# Residue replacements in a minibinder against CheX

The target was the chemotaxis protein CheX from Rhodobacterales.

Target sequence: MNNHFDLPERLNHQGARHLYAALLGMPPGDTTLNAGGVTFVGGLALQVLLSAAAQWRSRGFRFDCLTMSPAFTDDIARMGVDPKELREIGSHAADYSCH

Starting binder sequence: MKAFDEIKNLIKSGKFNAKKVKKILKSNAGESEAVKAFLKAFEALVKIKKLIKEGKLTKKNFKKTFDKLFKAFDKIDESGEDIYDLWEEIFRVA

All structures and binding effects described here were computed rather than measured.

## Helices 3 and 4 of the binder

Phe62→Tyr, in binder helix 4, left predicted binding essentially as it was and was not kept. Both rings lay against target Tyr20, Leu24, Ser51 and Ala52. Tyrosine also reached target Gln55, suggesting room for a hydroxyl but little benefit from it.

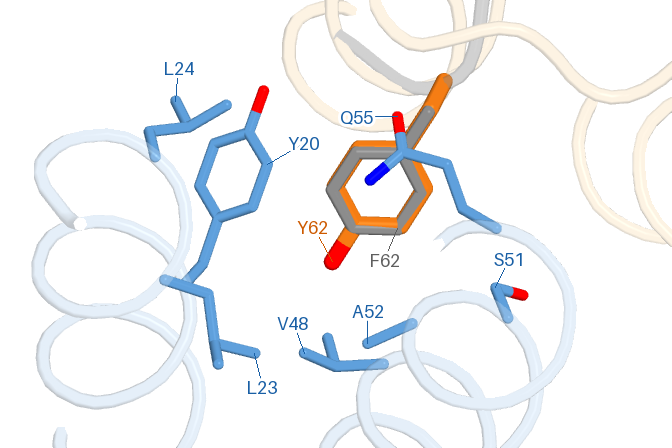
Phe62→Tyr near target Tyr20, Leu24, Ser51 and Gln55, with the old side chain gray, the new one orange and target residues blue. These views use one predicted model apiece and draw its polar contacts as dashes; a bond that most other predictions lack is treated as absent in the text.

The Lys59→Pro variant engaged the target more strongly in the model than the best design so far, and was carried forward. Lysine, in helix 4, had only grazed the target, whereas proline rested against target Gln55 and Arg59. Its rigid ring may have steadied this part of the binder. Contacts also shifted elsewhere: binder Asp77 gained a salt bridge to target Arg17, while binder Glu88 lost one to target Arg78.

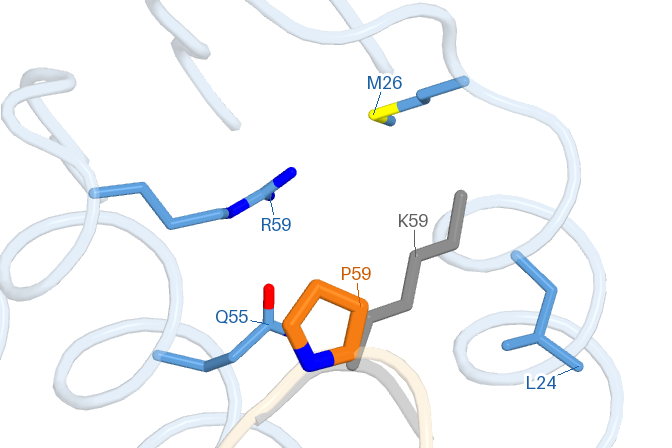
Lys59→Pro with target Leu24, Met26, Gln55 and Arg59.

For this binder, Phe70→Leu greatly hindered predicted binding and was discarded. The helix 4 phenylalanine had contacted target Ala16, Arg17, Tyr20, Leu44 and Val48. Leucine added a backbone hydrogen bond to target Arg17 but no longer reached Ala16 or Val48, so this version of the binder probably relied on the ring to fill that largely nonpolar patch.

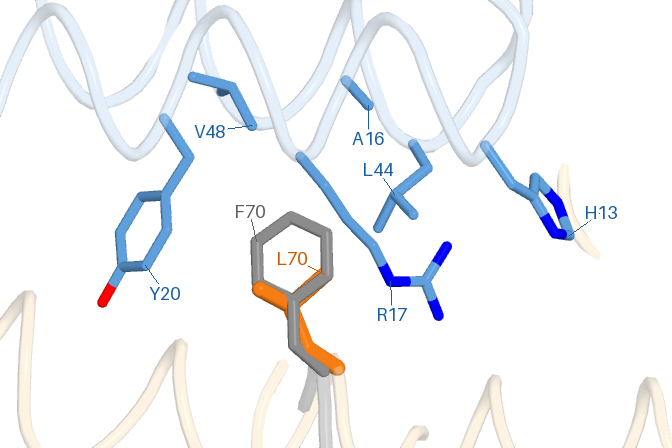
Phe70→Leu with target Ala16, Arg17, Tyr20, Leu44 and Val48.

The Ile52→Leu variant seemed, by prediction, to bind about as strongly as the best design so far, and isoleucine stayed. This helix 3 side chain moved from target Ser51 and Ala54 to Leu50, apparently trading one modest packing surface for another.

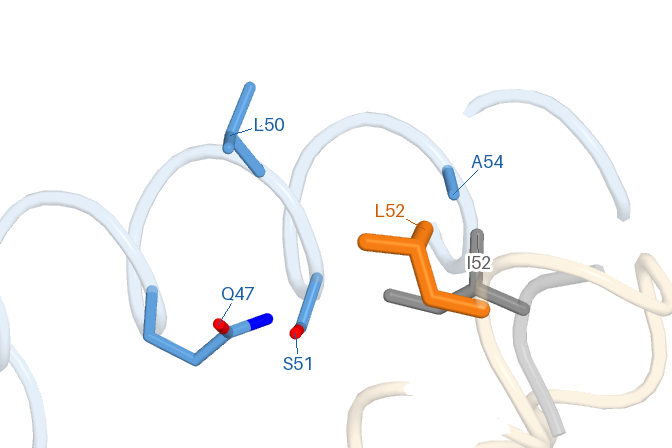
Ile52→Leu with target Leu50, Ser51 and Ala54.

## The target surface around Tyr20 and Ser51

Adding Leu57→Ile, Phe62→Met, Asp67→Gly and Glu88→Ile together was predicted to make binding far weaker, and none was kept. Binder Ile57 and Met62 covered similar ground to their predecessors, but Gly67 lost the hydrogen bonding to target Tyr20. Binder Ile88 touched target Met79 and gave up a hydrogen bond to the target Gly43 backbone. Lost polar contacts, or glycine's tendency to destabilize helices, could have contributed, although the design isolated neither.

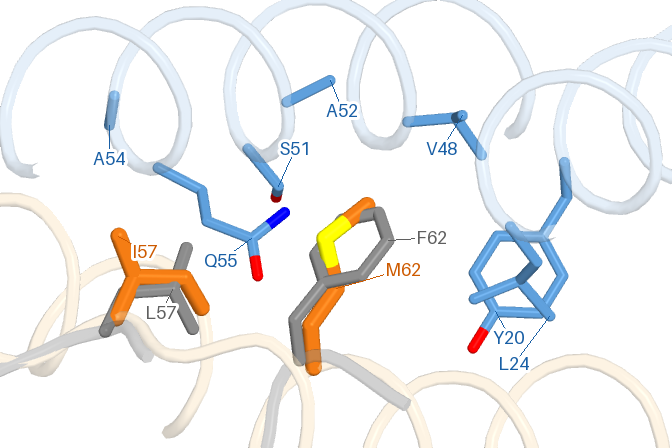
Phe62→Met and Leu57→Ile with target Tyr20, Ser51, Ala54 and Gln55.

Against the target, the Phe66→Trp variant was predicted to perform worse than the best design so far, and was dropped. Phenylalanine, in helix 4, had touched target Tyr20, Gln47, Val48 and Ser51. Tryptophan additionally reached target Leu44 and hydrogen-bonded to Ser51, but binder Phe70 lost contact with target Ala16. The larger ring may have disturbed its neighbors by more than its own contacts repaid.

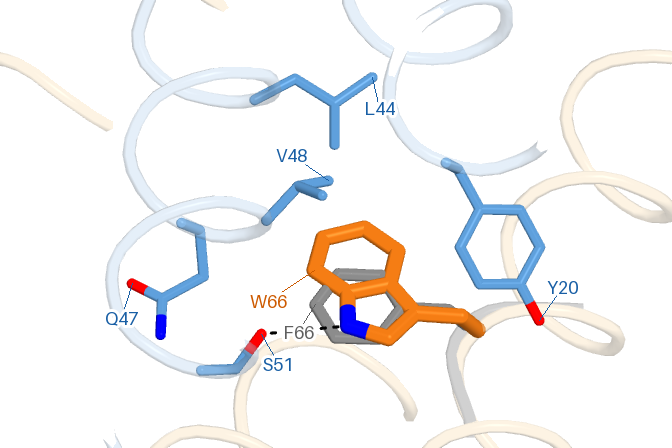
Phe66→Trp with target Tyr20, Leu44, Gln47, Val48 and Ser51.

What Phe70→Val did was sharply reduce predicted binding, so phenylalanine remained. Valine retained only target Arg17, losing Ala16, Tyr20, Leu44 and Val48. As with leucine in the same background, incomplete filling of the patch was a likely cause.

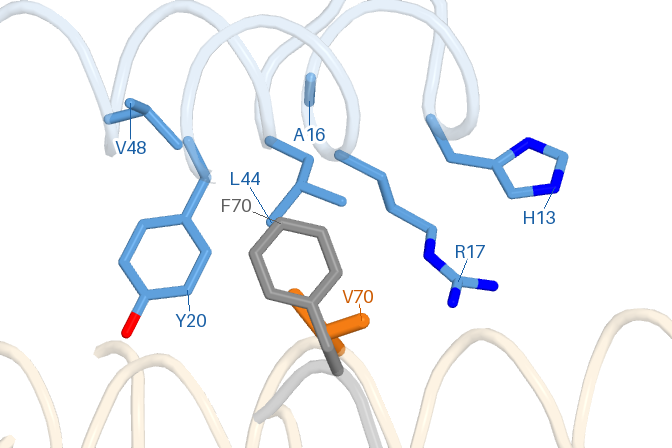
Phe70→Val with target Ala16, Arg17, Tyr20, Leu44 and Val48.

The Phe66→Met variant engaged the target about as strongly in the model as the best design so far, and was not adopted. Methionine held on to target Tyr20 and Val48 while releasing Gln47 and Ser51. An aromatic ring thus appeared dispensable here, perhaps because new contacts, such as binder Leu57 with target Ala54, compensated.

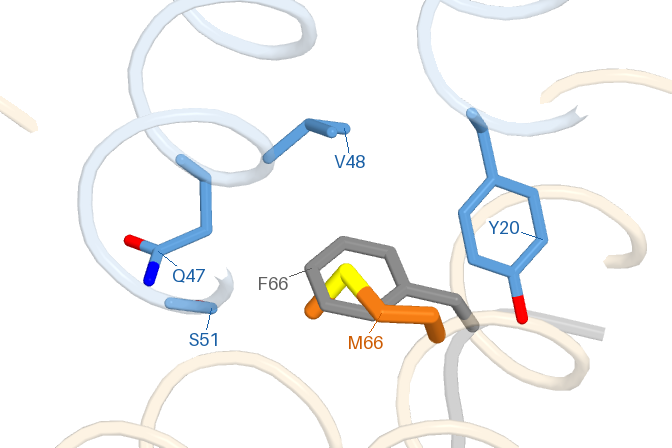
Phe66→Met with target Tyr20, Gln47, Val48 and Ser51.

For this binder, combining Leu45→Phe, Leu57→Ala, Pro59→Lys and Phe73→Leu hindered predicted binding, and the set was rejected. Binder Phe45 still met target Gln47, but Ala57 in the binder loop touched only target Ala54. Binder Lys59 lost target Arg59, and binder Leu73 largely withdrew from target His13 and Leu44. Undoing the favorable proline probably contributed, though its share could not be separated from the other lost packing.

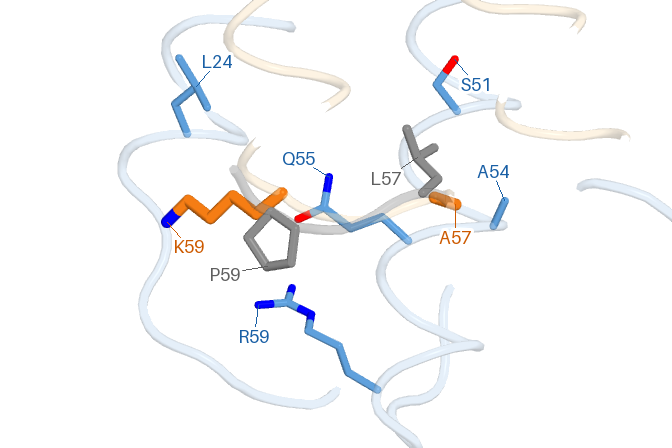
Leu57→Ala and Pro59→Lys with target Ser51, Ala54, Gln55 and Arg59.

## From binder helix 3 across to helix 5

The variant carrying Leu57→Met, Lys63→Gln, Phe66→Asn and Tyr84→Glu seemed, by prediction, to bind more strongly than the best design so far, and all four replacements were carried forward. In the binder loop, Met57 kept target Ser51 and Gln55, added Ala54 and made a backbone hydrogen bond with Ser58. Binder Gln63 reproduced the lysine's contacts, while binder Asn66 lay against target Tyr20 and hydrogen-bonded to Ser51 without tryptophan's bulk.

In helix 5, binder Tyr84 had rested on target His13. Glutamate instead met target Phe40 and hydrogen-bonded to the Gly43 backbone, at the start of a target helix, where free amide groups generally suit a carboxylate. No single replacement could be credited with the gain.

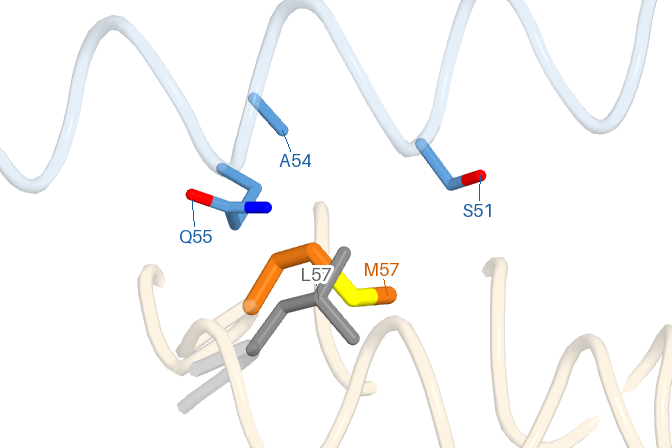
Leu57→Met with target Ser51, Ala54 and Gln55.

Adding Glu88→Asp was expected to make binding weaker, and glutamate was retained. By this stage the helix 5 glutamate again formed a salt bridge with target Arg78. Aspartate kept target Met79 but otherwise met Gly42 and the Gly43 backbone, while binder Glu84 lost target Phe40. The charge was unchanged, so the shorter reach probably mattered.

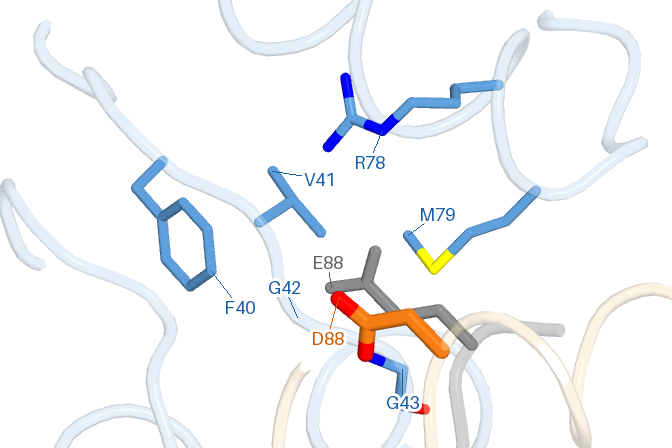
Glu88→Asp with target Gly42, Gly43, Arg78 and Met79.

Against the target, the variant with Leu45→Tyr, Phe62→Ala, Gln63→Ile and Phe70→Tyr was predicted to perform far worse than the best design so far, and was discarded. It could not be placed reliably on the target, so its contacts were unknown. Binder Phe62 and Phe70 had both packed broadly around target Tyr20. Removing one ring and adding a hydroxyl to the other were plausible but unproven causes.

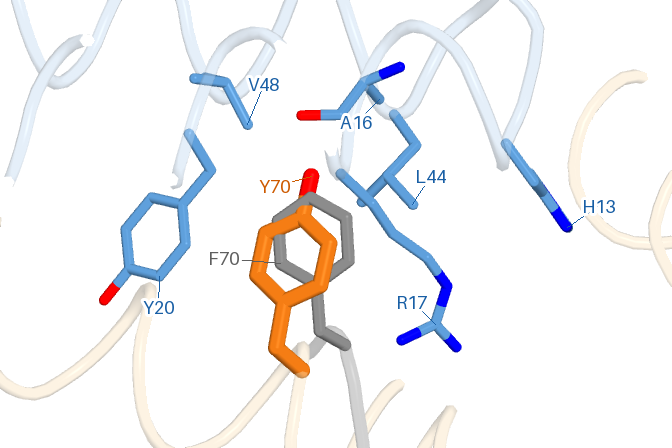
Phe70→Tyr with target Ala16, Arg17, Tyr20, Leu44 and Val48.

What Phe91→Val did was boost predicted binding, and it was carried forward. The helix 5 phenylalanine had touched target Leu46, Gln47, Leu50 and Met79, whereas valine touched only Gln47 and Met79. These contacts did not explain the gain, although a smaller side chain might have relieved crowding.

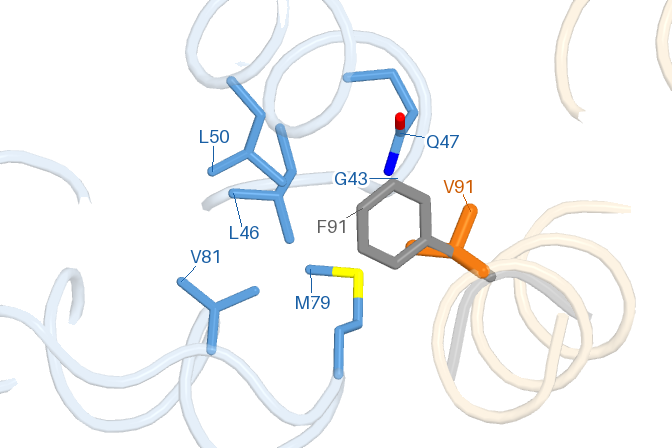
Phe91→Val with target Leu46, Gln47, Leu50 and Met79.

## The nonpolar center and its polar rim

The Phe70→Ile variant engaged the target about as strongly in the model as the best design so far, and was not kept. Isoleucine retained target Arg17, Tyr20 and Leu44 but lost His13, Ala16 and Val48. Leucine had covered the same residues and fared far worse, so local packing did not explain the difference. The replacements accepted since then may have made the binder less dependent on this ring.

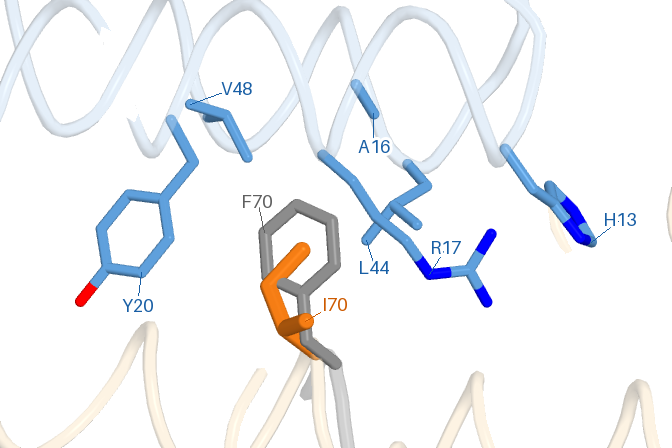
Phe70→Ile with target His13, Arg17, Tyr20, Leu44 and Val48.

For this binder, the combination of Leu45→Ile, Ile52→Glu, Met57→Leu and Asp77→Glu was computed to be roughly binding-neutral and was not adopted. Binder Ile45 still met target Gln47, binder Glu77 still hydrogen-bonded to target His13, and binder Glu52 kept target Ala54 but lost Ser51. Binder Leu57 matched all of methionine's contacts, suggesting that the loop did not specifically need methionine.

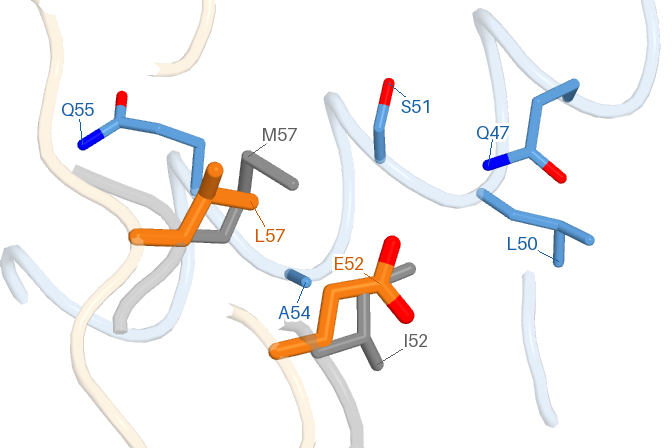
Met57→Leu and Ile52→Glu with target Ser51, Ala54 and Gln55.

The Asp67→His variant appeared in the prediction to bind about as strongly as the best design so far, and aspartate stayed. The helix 4 aspartate had hydrogen-bonded to target Tyr20, which histidine only brushed. That bond seemed to contribute little, as is common where water can substitute for a partner.

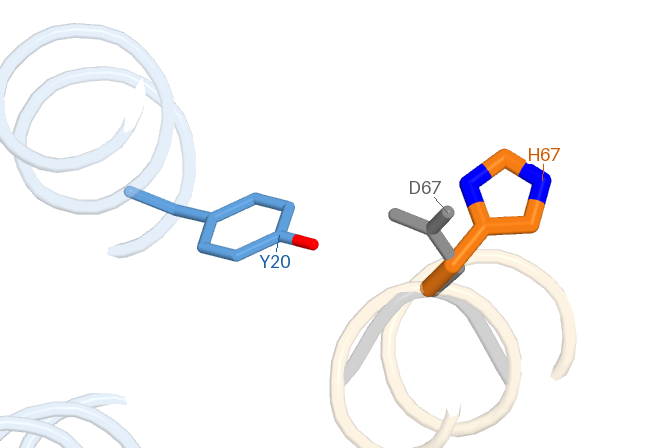
Asp67→His with target Tyr20.

Adding Lys49→Ile, Pro59→Gly, Asp67→Val and Glu84→Asn was expected to make binding weaker, and the set was rejected. Binder position 49 had little target contact either way. Binder Gly59 lost proline's packing against target Gln55 and Arg59, binder Val67 lost the bond to target Tyr20, and binder Asn84 let go of target Phe40 and Gly43. Given the earlier designs, positions 59 and 84 were the likelier causes, but neither was isolated.

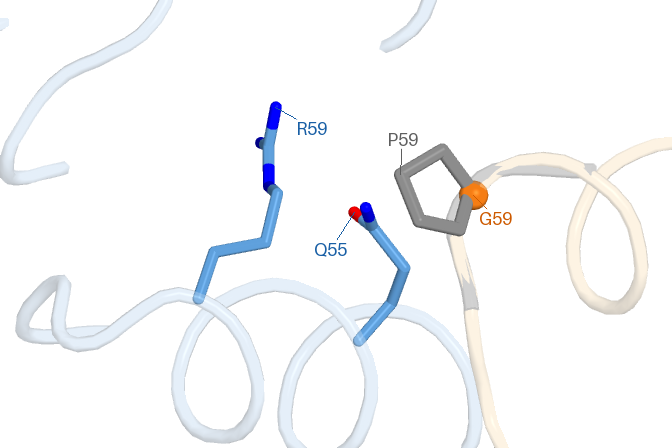
Pro59→Gly with target Gln55 and Arg59.

## The whole interface

The best design overall carried Leu57→Met, Lys59→Pro, Lys63→Gln, Phe66→Asn, Tyr84→Glu and Phe91→Val. It was predicted to bind far better than the starting design, and its interface was modelled with confidence.

Final binder sequence: MKAFDEIKNLIKSGKFNAKKVKKILKSNAGESEAVKAFLKAFEALVKIKKLIKEGKMTPKNFQKTNDKLFKAFDKIDESGEDIEDLWEEIVRVA

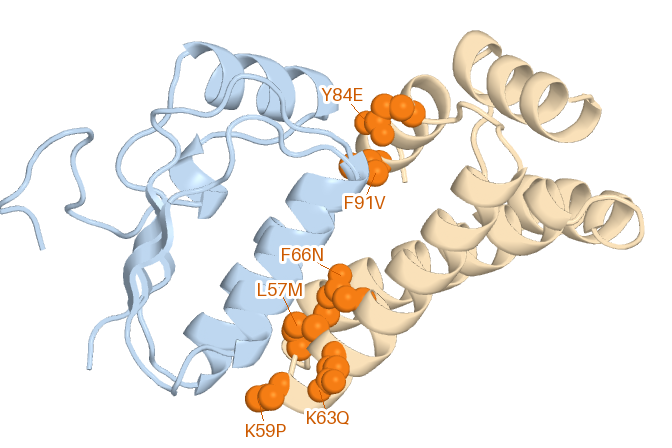
The final complex, with the target pale blue, the binder pale orange and side chains that differ from the start shown as orange spheres.

The predictions favored an interface carried by binder helix 4, with large nonpolar side chains around target Tyr20. Binder position 62 accepted phenylalanine or tyrosine against target Leu24, Ser51 and Ala52. Phenylalanine was the safest choice at binder position 70, where it reached target Ala16 and Val48, although isoleucine was tolerated in the final background. Between them, position 66 accepted methionine or, alongside other replacements, asparagine.

Around this center, the predictions favored proline at binder position 59 against target Gln55 and Arg59, and methionine or leucine at binder position 57. In helix 5 they favored valine over phenylalanine at position 91 and a glutamate at position 88, long enough to reach target Arg78. Glutamate at binder position 84, facing the target Gly43 backbone, was supported only by combined replacements.

The predictions disfavored leucine or valine at binder position 70, tryptophan at 66 and aspartate at 88, as well as the combinations that removed Pro59, put glycine at 67, or paired alanine at 62 with tyrosine at 70. Fit appeared to matter more than bulk, since a larger side chain at 66 weakened predicted binding and a smaller one at 91 strengthened it.